A lone cysteine lies among the leucines on the helical surface of our target, the flagellar export chaperone FlgN from Alteromonadaceae. A 63-residue minibinder starts with its only tryptophan resting against it.

Target sequence: MQSLQSALEQQISQLESLAALLDKELHLISTRNAEDLMNLLQQKEQTLDAIQDTDAFLNKHYQVQMSDTQPPAEAEALVARARKILEQCQYQTQINQRAVEQGQLRLTHLRNLMLEVRAKESLTYDKSGKPNSGRSGSGVQA

Starting binder: MSSSSSPSSIEEVLRYLRAWVELMKRKIREAMGEDGELDVEEYLRRSGQISREEFEEVLREVS

Modelled complex:
Amino acid sequence: MQSLQSALEQQISQLESLAALLDKELHLISTRNAEDLMNLLQQKEQTLDAIQDTDAFLNKHYQVQMSDTQPPAEAEALVARARKILEQCQYQTQINQRAVEQGQLRLTHLRNLMLEVRAKESLTYDKSGKPNSGRSGSGVQA
Amino acid sequence: MSSSSSPSSIEEVLRYLRAWVELMKRKIREAMGEDGELDVEEYLRRSGQISREEFEEVLREVS
């Protein structure tokens, strides 16, 4: 039976694969390569399935160890790493969604937009036709 | 016996992962047509727009 450490390492490897797919996805969005995007989405679904299977295995066989409030330091470190990679995947997914909404995006443009968030306190920003959901009047839109 | 009622950090992370993965898979399925045609733009848009309520509901389901 696969060990707790080996299963967590497999989960990290699968999360790293997902992060790589999400990075490639952004490049394919910017080139509007629909065929390669469909192929990549199939790979993404397969990777998500593998992550889910590994999680089911961990939950079935190692639930007691994982519920321990004082787990082995090695397992704790692996899970912390998995959390970081998951956060990166979530962030990249949001970037990719915004690239789709803008219709046409170069990689450097999106990166520059994120960096310009800090500089958006520039007073002329509102007059430039901000496309965005929302910093003003926003929450109430419902 | 002992009342360690607080969830471990490992347990919390894995529940979070489980919920997010389930949501991503749902977004893929929602974007697939009945003929297997996938609207890639619709999928990409939906996968980046997960509400807190939607996530917390799935999080409760996958525990």

That pair is target Cys89 and binder Trp20. The binder's first helix supplies most of the interface, reaching from target Met66 and Val79 at one end to Leu41 and Glu45 at the other, while its second helix covers target Ile29, Leu37 and Val100. All structures and shifts in binding here are computed predictions, not measurements. Each design modifies the incumbent, the best binder so far.

## Design 1: positions 16, 25 and 45

We begin with p.Tyr16Leu + p.Lys25Asn + p.Arg45Ser. In the first helix, Tyr16 lies against target Leu86 and Gln90, and Lys25 crosses target Leu48, with a salt bridge to Asp49 and a hydrogen bond to Gln52. In the second, Arg45 grazes target Gln97 and Glu101.

Adding these changes should make predicted binding no different, so none is kept. Asn25 retains only the hydrogen bond, Leu16 makes glancing contact, and Ser45 has no steady partner. The salt bridge seems dispensable, at least in this combination.

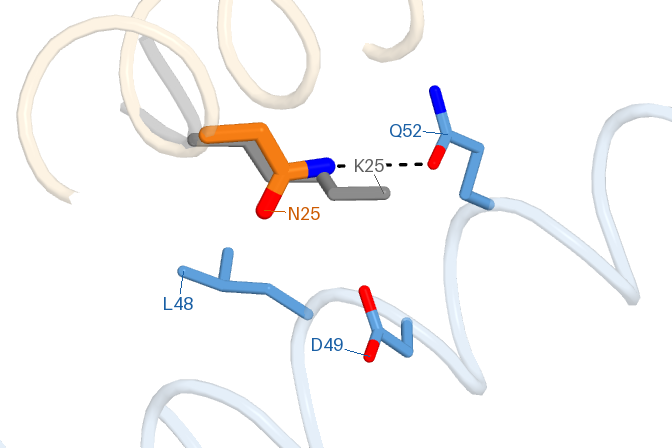
The p.Lys25Asn change, with the old side chain gray, the new one orange, and target Leu48, Asp49 and Gln52 blue. In every panel, a dashed line is a polar contact in that particular model; a bond that most other predictions lack is treated as absent in the text.

## Design 2: position 45

Here p.Arg45Thr alone replaces the arginine that skims target Gln97 and Glu101. If you make this change, predicted binding goes down, and the incumbent stays. Thr45 has no lasting contact, and the binder adopts a different pose. Threonine's branched side chain suits helices poorly, which may matter, but the loss of such faint contacts hardly explains the result.

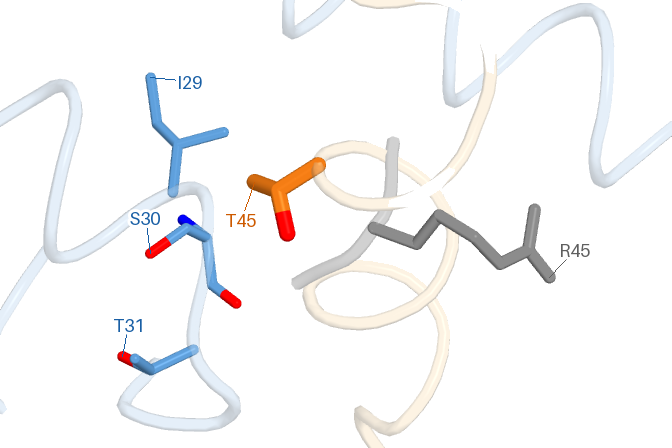
The p.Arg45Thr change, with the old binder laid onto the new pose, beside target Ile29, Ser30 and Thr31.

## Design 3: positions 4, 13 and 41

Next is p.Ser4Leu + p.Val13Gln + p.Glu41Val. Ser4, in the binder's opening loop, has no regular partner, Val13 sits against target Val79 and Arg83, and Glu41 in the second helix brushes target Val100.

After these changes, the binder shows a predicted loss in affinity relative to the incumbent, and they are dropped. In an altered pose, Gln13 meets target Leu86, Val41 meets target Leu107, and Leu4 just reaches the patch Val13 has left. Redistributing hydrophobic side chains may encourage a poorer arrangement, though no single change can be blamed.

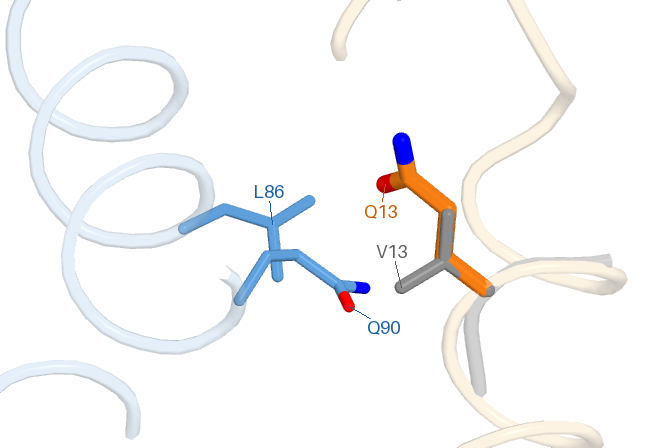
The p.Val13Gln change, with the old binder overlaid on the new pose, near target Leu86 and Gln90.

## Design 4: positions 10, 45 and 49

This design carries p.Ile10His + p.Arg45Asn + p.Gln49Asn. Ile10, early in the first helix, nestles among target Met66, Pro71, Ala75 and Val79. The binder's loop residue Gln49 touches target Gln97 and hydrogen-bonds to Glu101, the pair that Arg45 grazes.

Against the incumbent, the variant ties on modelled affinity and is set aside. His10 occupies much the same patch, Asn49 disengages, and Asn45 hydrogen-bonds to target Gln104. Gains and losses may cancel.

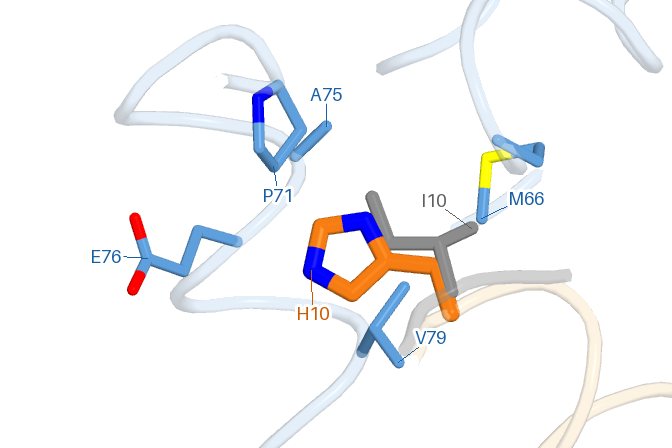
The p.Ile10His change among target Met66, Pro71, Ala75, Glu76 and Val79.

## Design 5: position 32

The change p.Met32Arg falls in the loop after the first helix, where methionine makes no consistent target contact. Carrying it, the binder is predicted to attach more firmly, and this becomes the incumbent. Arg32 forms a salt bridge with target Glu45. The likely benefit is that a long, positive side chain reaches an acid from a previously idle position.

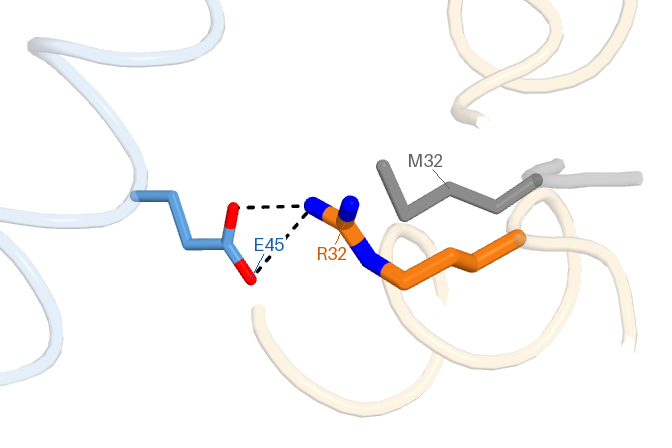
The p.Met32Arg change beside target Glu45.

## Design 6: position 47

In the second helix, p.Ser47Ala removes the hydroxyl from a serine that just reaches target Thr93. Afterwards, the modelled binder holds on about as tightly as the incumbent, which stays. Ala47 has no steady contact, suggesting that the serine contributes little.

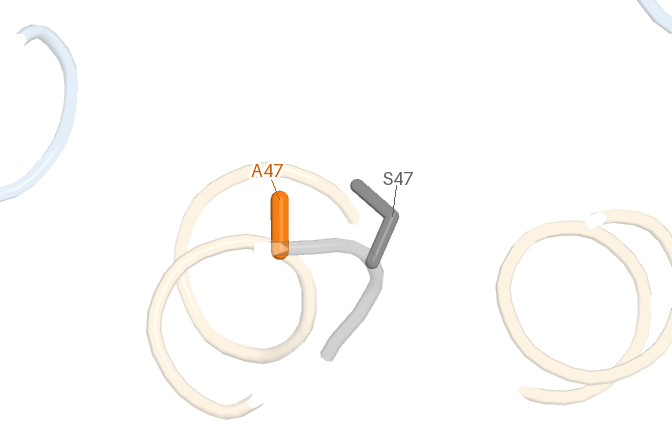
The p.Ser47Ala change, with no target residue close enough to be drawn.

## Design 7: position 10

With p.Ile10Met, a flexible side chain replaces the branched one lying against target Met66, Pro71, Ala75, Glu76 and Val79. This should make no difference to predicted binding, and isoleucine remains. Met10 keeps only target Pro71 and Val79, which may be all the hydrophobic contact this position needs.

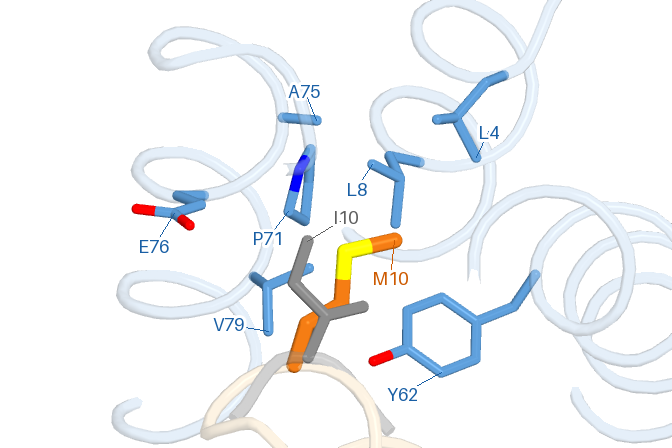
The p.Ile10Met change, with target residues including Tyr62, Pro71 and Val79.

## Design 8: position 20

Now p.Trp20Gln replaces the tryptophan that spans target Leu18, Leu86, Cys89 and Gln90. If you make it, computed binding stays put, and so does the incumbent. Gln20 gives up target Leu18 and Cys89 but still meets Leu86 and Gln90, adding a hydrogen bond to the latter. That bond plausibly offsets the lost ring surface.

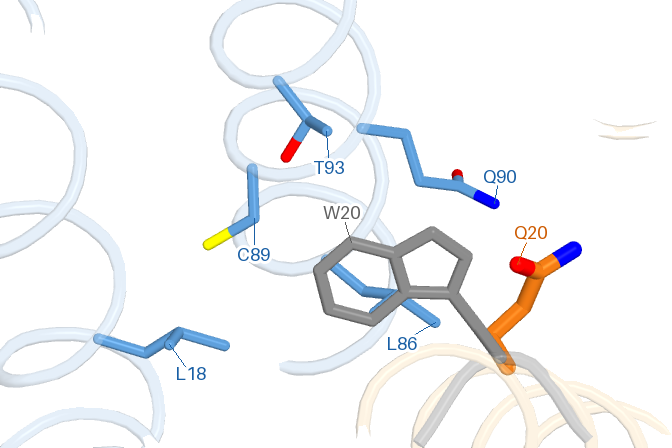
The p.Trp20Gln change facing target Leu18, Leu86, Cys89, Gln90 and Thr93.

## Design 9: position 13

The change p.Val13Lys puts a charge where valine touches target Val79 and Arg83. The binder then shows predicted parity in affinity with the incumbent, so valine is retained. Lys13 keeps both neighbours and adds target Ala80. Its hydrocarbon stem probably stands in for valine, despite the nearby positive charge.

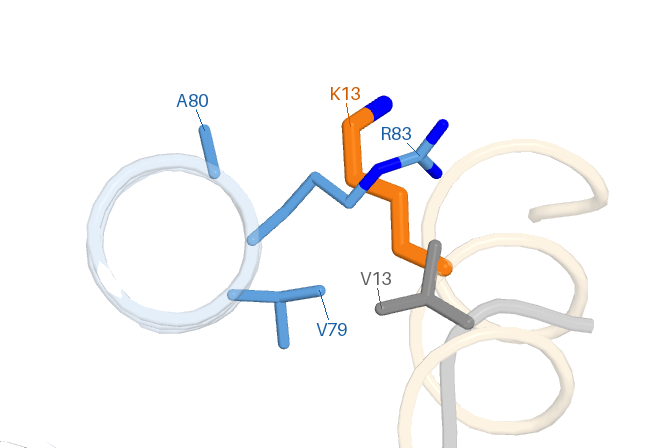
The p.Val13Lys change against target Val79, Ala80 and Arg83.

## Design 10: position 44

In the second helix, p.Leu44His alters a residue lodged among target Ile29, Leu37 and Val100. Against the incumbent, this variant ties on predicted affinity and is not adopted. His44 trades target Leu37 for Glu25 and keeps the others. A patch with an acidic rim can apparently accommodate a polar ring.

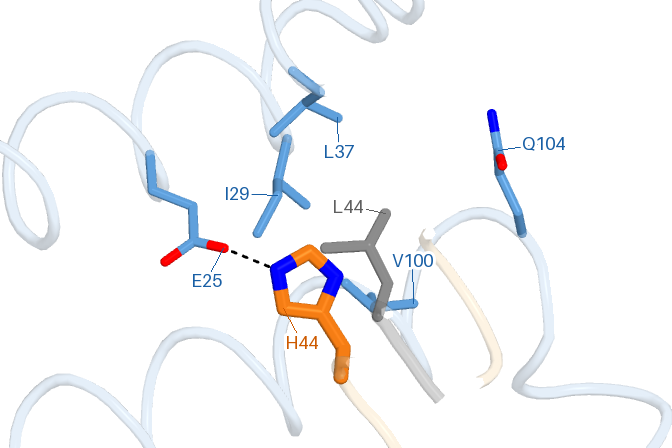
The p.Leu44His change near target Glu25, Ile29, Leu37, Val100 and Gln104.

## Design 11: position 28

Late in the first helix, p.Ile28Phe enlarges a residue whose only steady partner in the incumbent is target Glu45. Carrying it, the binder is expected to attach more firmly, and Phe28 joins Arg32 in the new incumbent. The ring contacts target Leu41, Lys44, Glu45 and Leu48. It probably fills space that isoleucine leaves open between the leucines and the aliphatic stems of the charged residues.

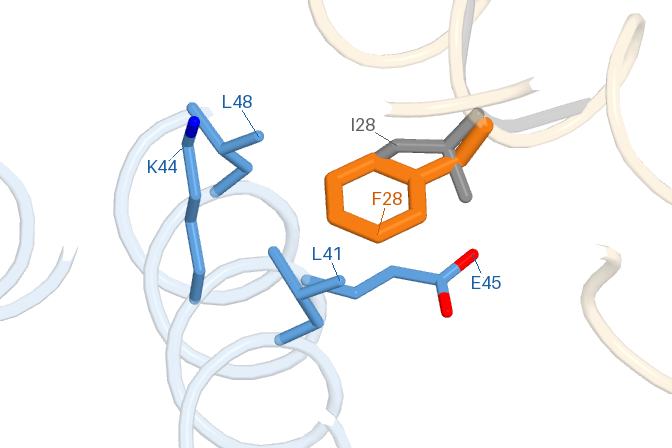
The p.Ile28Phe change against target Leu41, Lys44, Glu45 and Leu48.

## Design 12: position 10

The change p.Ile10Met returns on the new background, where Ile10 touches target Tyr62, Pro71, Ala75, Glu76 and Val79. After it, the binder is predicted to grip about as tightly as the incumbent, which stands. Met10 loses target Ala75 and Glu76 but reaches Leu4, again suggesting a patch with little preference for shape.

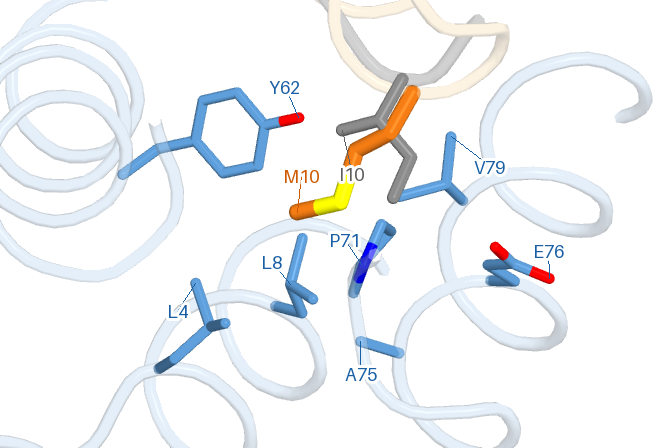
The p.Ile10Met change, with target residues including Leu4, Tyr62, Pro71 and Val79.

## Design 13: position 11

Next door, p.Glu11Ala trims a glutamate that leans on target Tyr62. Adding it should leave computed binding no different, and it is not carried forward. Ala11 touches target Met66 instead, while binder Ile10 shuffles its partners. The glutamate's charge appears unimportant here.

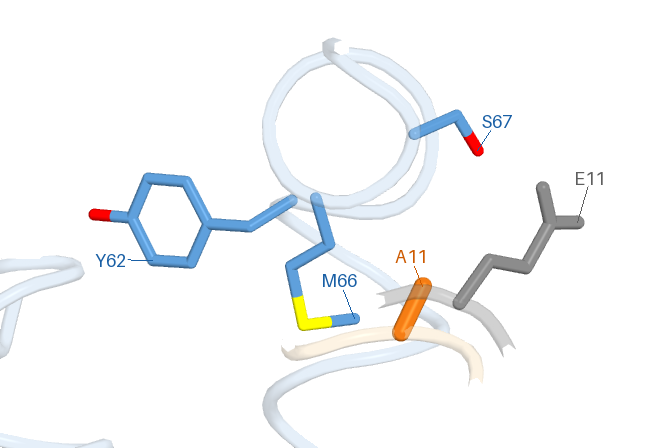
The p.Glu11Ala change near target Tyr62, Met66 and Ser67.

## Design 14: positions 10, 24 and 25

The first helix takes p.Ile10Pro + p.Met24Gln + p.Lys25Arg together. Ile10 occupies the patch around target Pro71 and Val79, Met24 rests on target Leu48, and Lys25 engages target Leu48, Asp49 and Gln52.

If you make these changes, predicted binding goes up, and all three enter the incumbent. Pro10 meets target Met66, Pro71, Glu76 and Val79. Gln24 stays on target Leu48, and Arg25 reproduces lysine's packing, salt bridge and hydrogen bond. Such similar contacts do not explain the gain. Proline often suits a helix's first turn, and arginine can pair well with a carboxylate, but no change is tested alone.

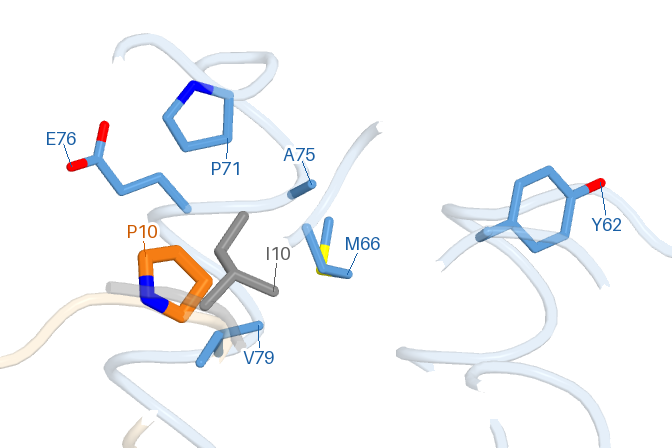
The p.Ile10Pro change, with target residues including Met66, Pro71, Glu76 and Val79.

## Design 15: position 47

We meet p.Ser47Ala again, with the serine still skimming target Thr93. The binder shows parity in modelled affinity with the incumbent, and serine stays. This time Ala47 preserves the faint contact, so the hydroxyl again seems to matter little.

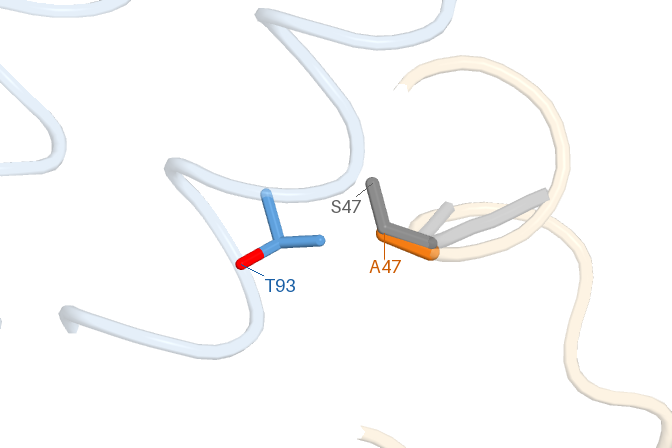
The p.Ser47Ala change beside target Thr93.

## Design 16: positions 28, 38 and 48

All three residues grow in p.Phe28Trp + p.Leu38Trp + p.Gly48His. Phe28 sits among target Leu41, Lys44, Glu45 and Leu48. Leu38, in the binder's connecting loop, also touches target Leu41, and Gly48 in the second helix brushes target Thr93 and Gln97.

Against the incumbent, this variant loses heavily on predicted affinity and is discarded. Trp28 touches and hydrogen-bonds to target Glu45 but abandons its other partners. Trp38 still meets target Leu41, and His48 lies against target Gln97. Two indoles near the same leucine may crowd each other, although the changes cannot be judged separately.

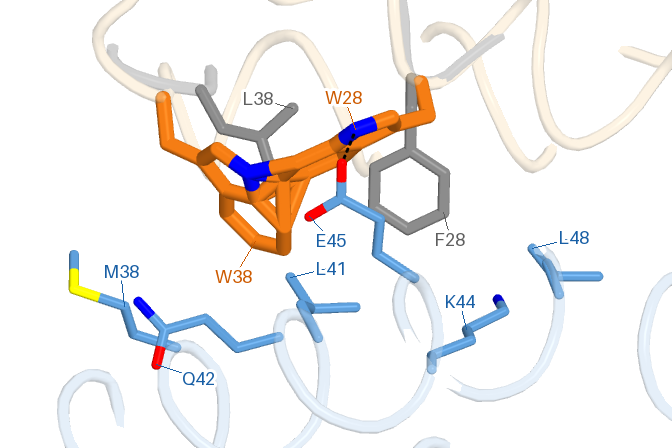
The p.Phe28Trp + p.Leu38Trp changes, with target residues including Leu41, Lys44, Glu45 and Leu48.

## The resulting binder

The best overall is design 14, which carries p.Ile10Pro + p.Met24Gln + p.Lys25Arg + p.Ile28Phe + p.Met32Arg. It is predicted to bind far better than the starting binder, with a confidently modelled interface.

Final sequence: MSSSSSPSSPEEVLRYLRAWVELQRRKFREARGEDGELDVEEYLRRSGQISREEFEEVLREVS

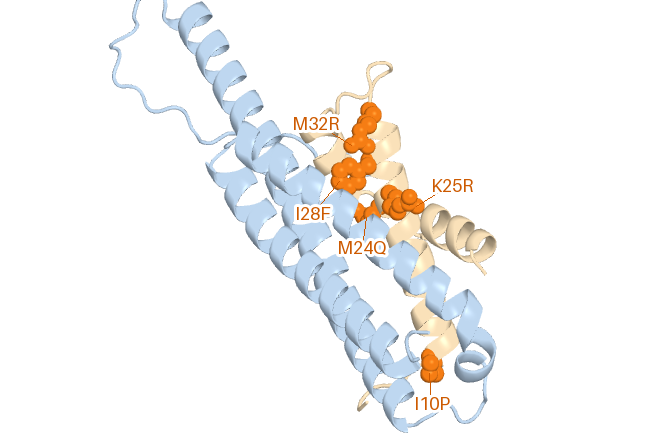
The whole final complex, with the target pale blue, the binder pale orange, and side chains that differ from the start as orange spheres.

## What FlgN wants from a binder

The predictions most clearly favor two features around target Glu45: phenylalanine at binder position 28, lying between target Leu41 and Leu48, and arginine at position 32, pairing with the acid itself. Each helps as a single change. Binder Pro10, Gln24 and Arg25 are favored only as a set.

The rest of the modelled interface mixes hydrophobic and polar contacts. Binder Leu14, Leu17, Val21, Leu38, Val40 and Tyr43 supply packing, while Arg18 and Arg25 pair with target Asp55 and Asp49, and binder Glu22 hydrogen-bonds to target Gln52. Most of these are never varied, so their importance is inferred from structure. There is latitude elsewhere in the binder, with methionine at 10, alanine at 11 or 47, lysine at 13, glutamine at 20 and histidine at 44 each tolerated without predicted gain.

The predictions disfavor threonine at binder position 45 and the combination of Leu4, Gln13 and Val41, both of which shift the pose. They weigh most heavily against enlarging positions 28, 38 and 48 together, which costs the ring at 28 its seat between the target's leucines.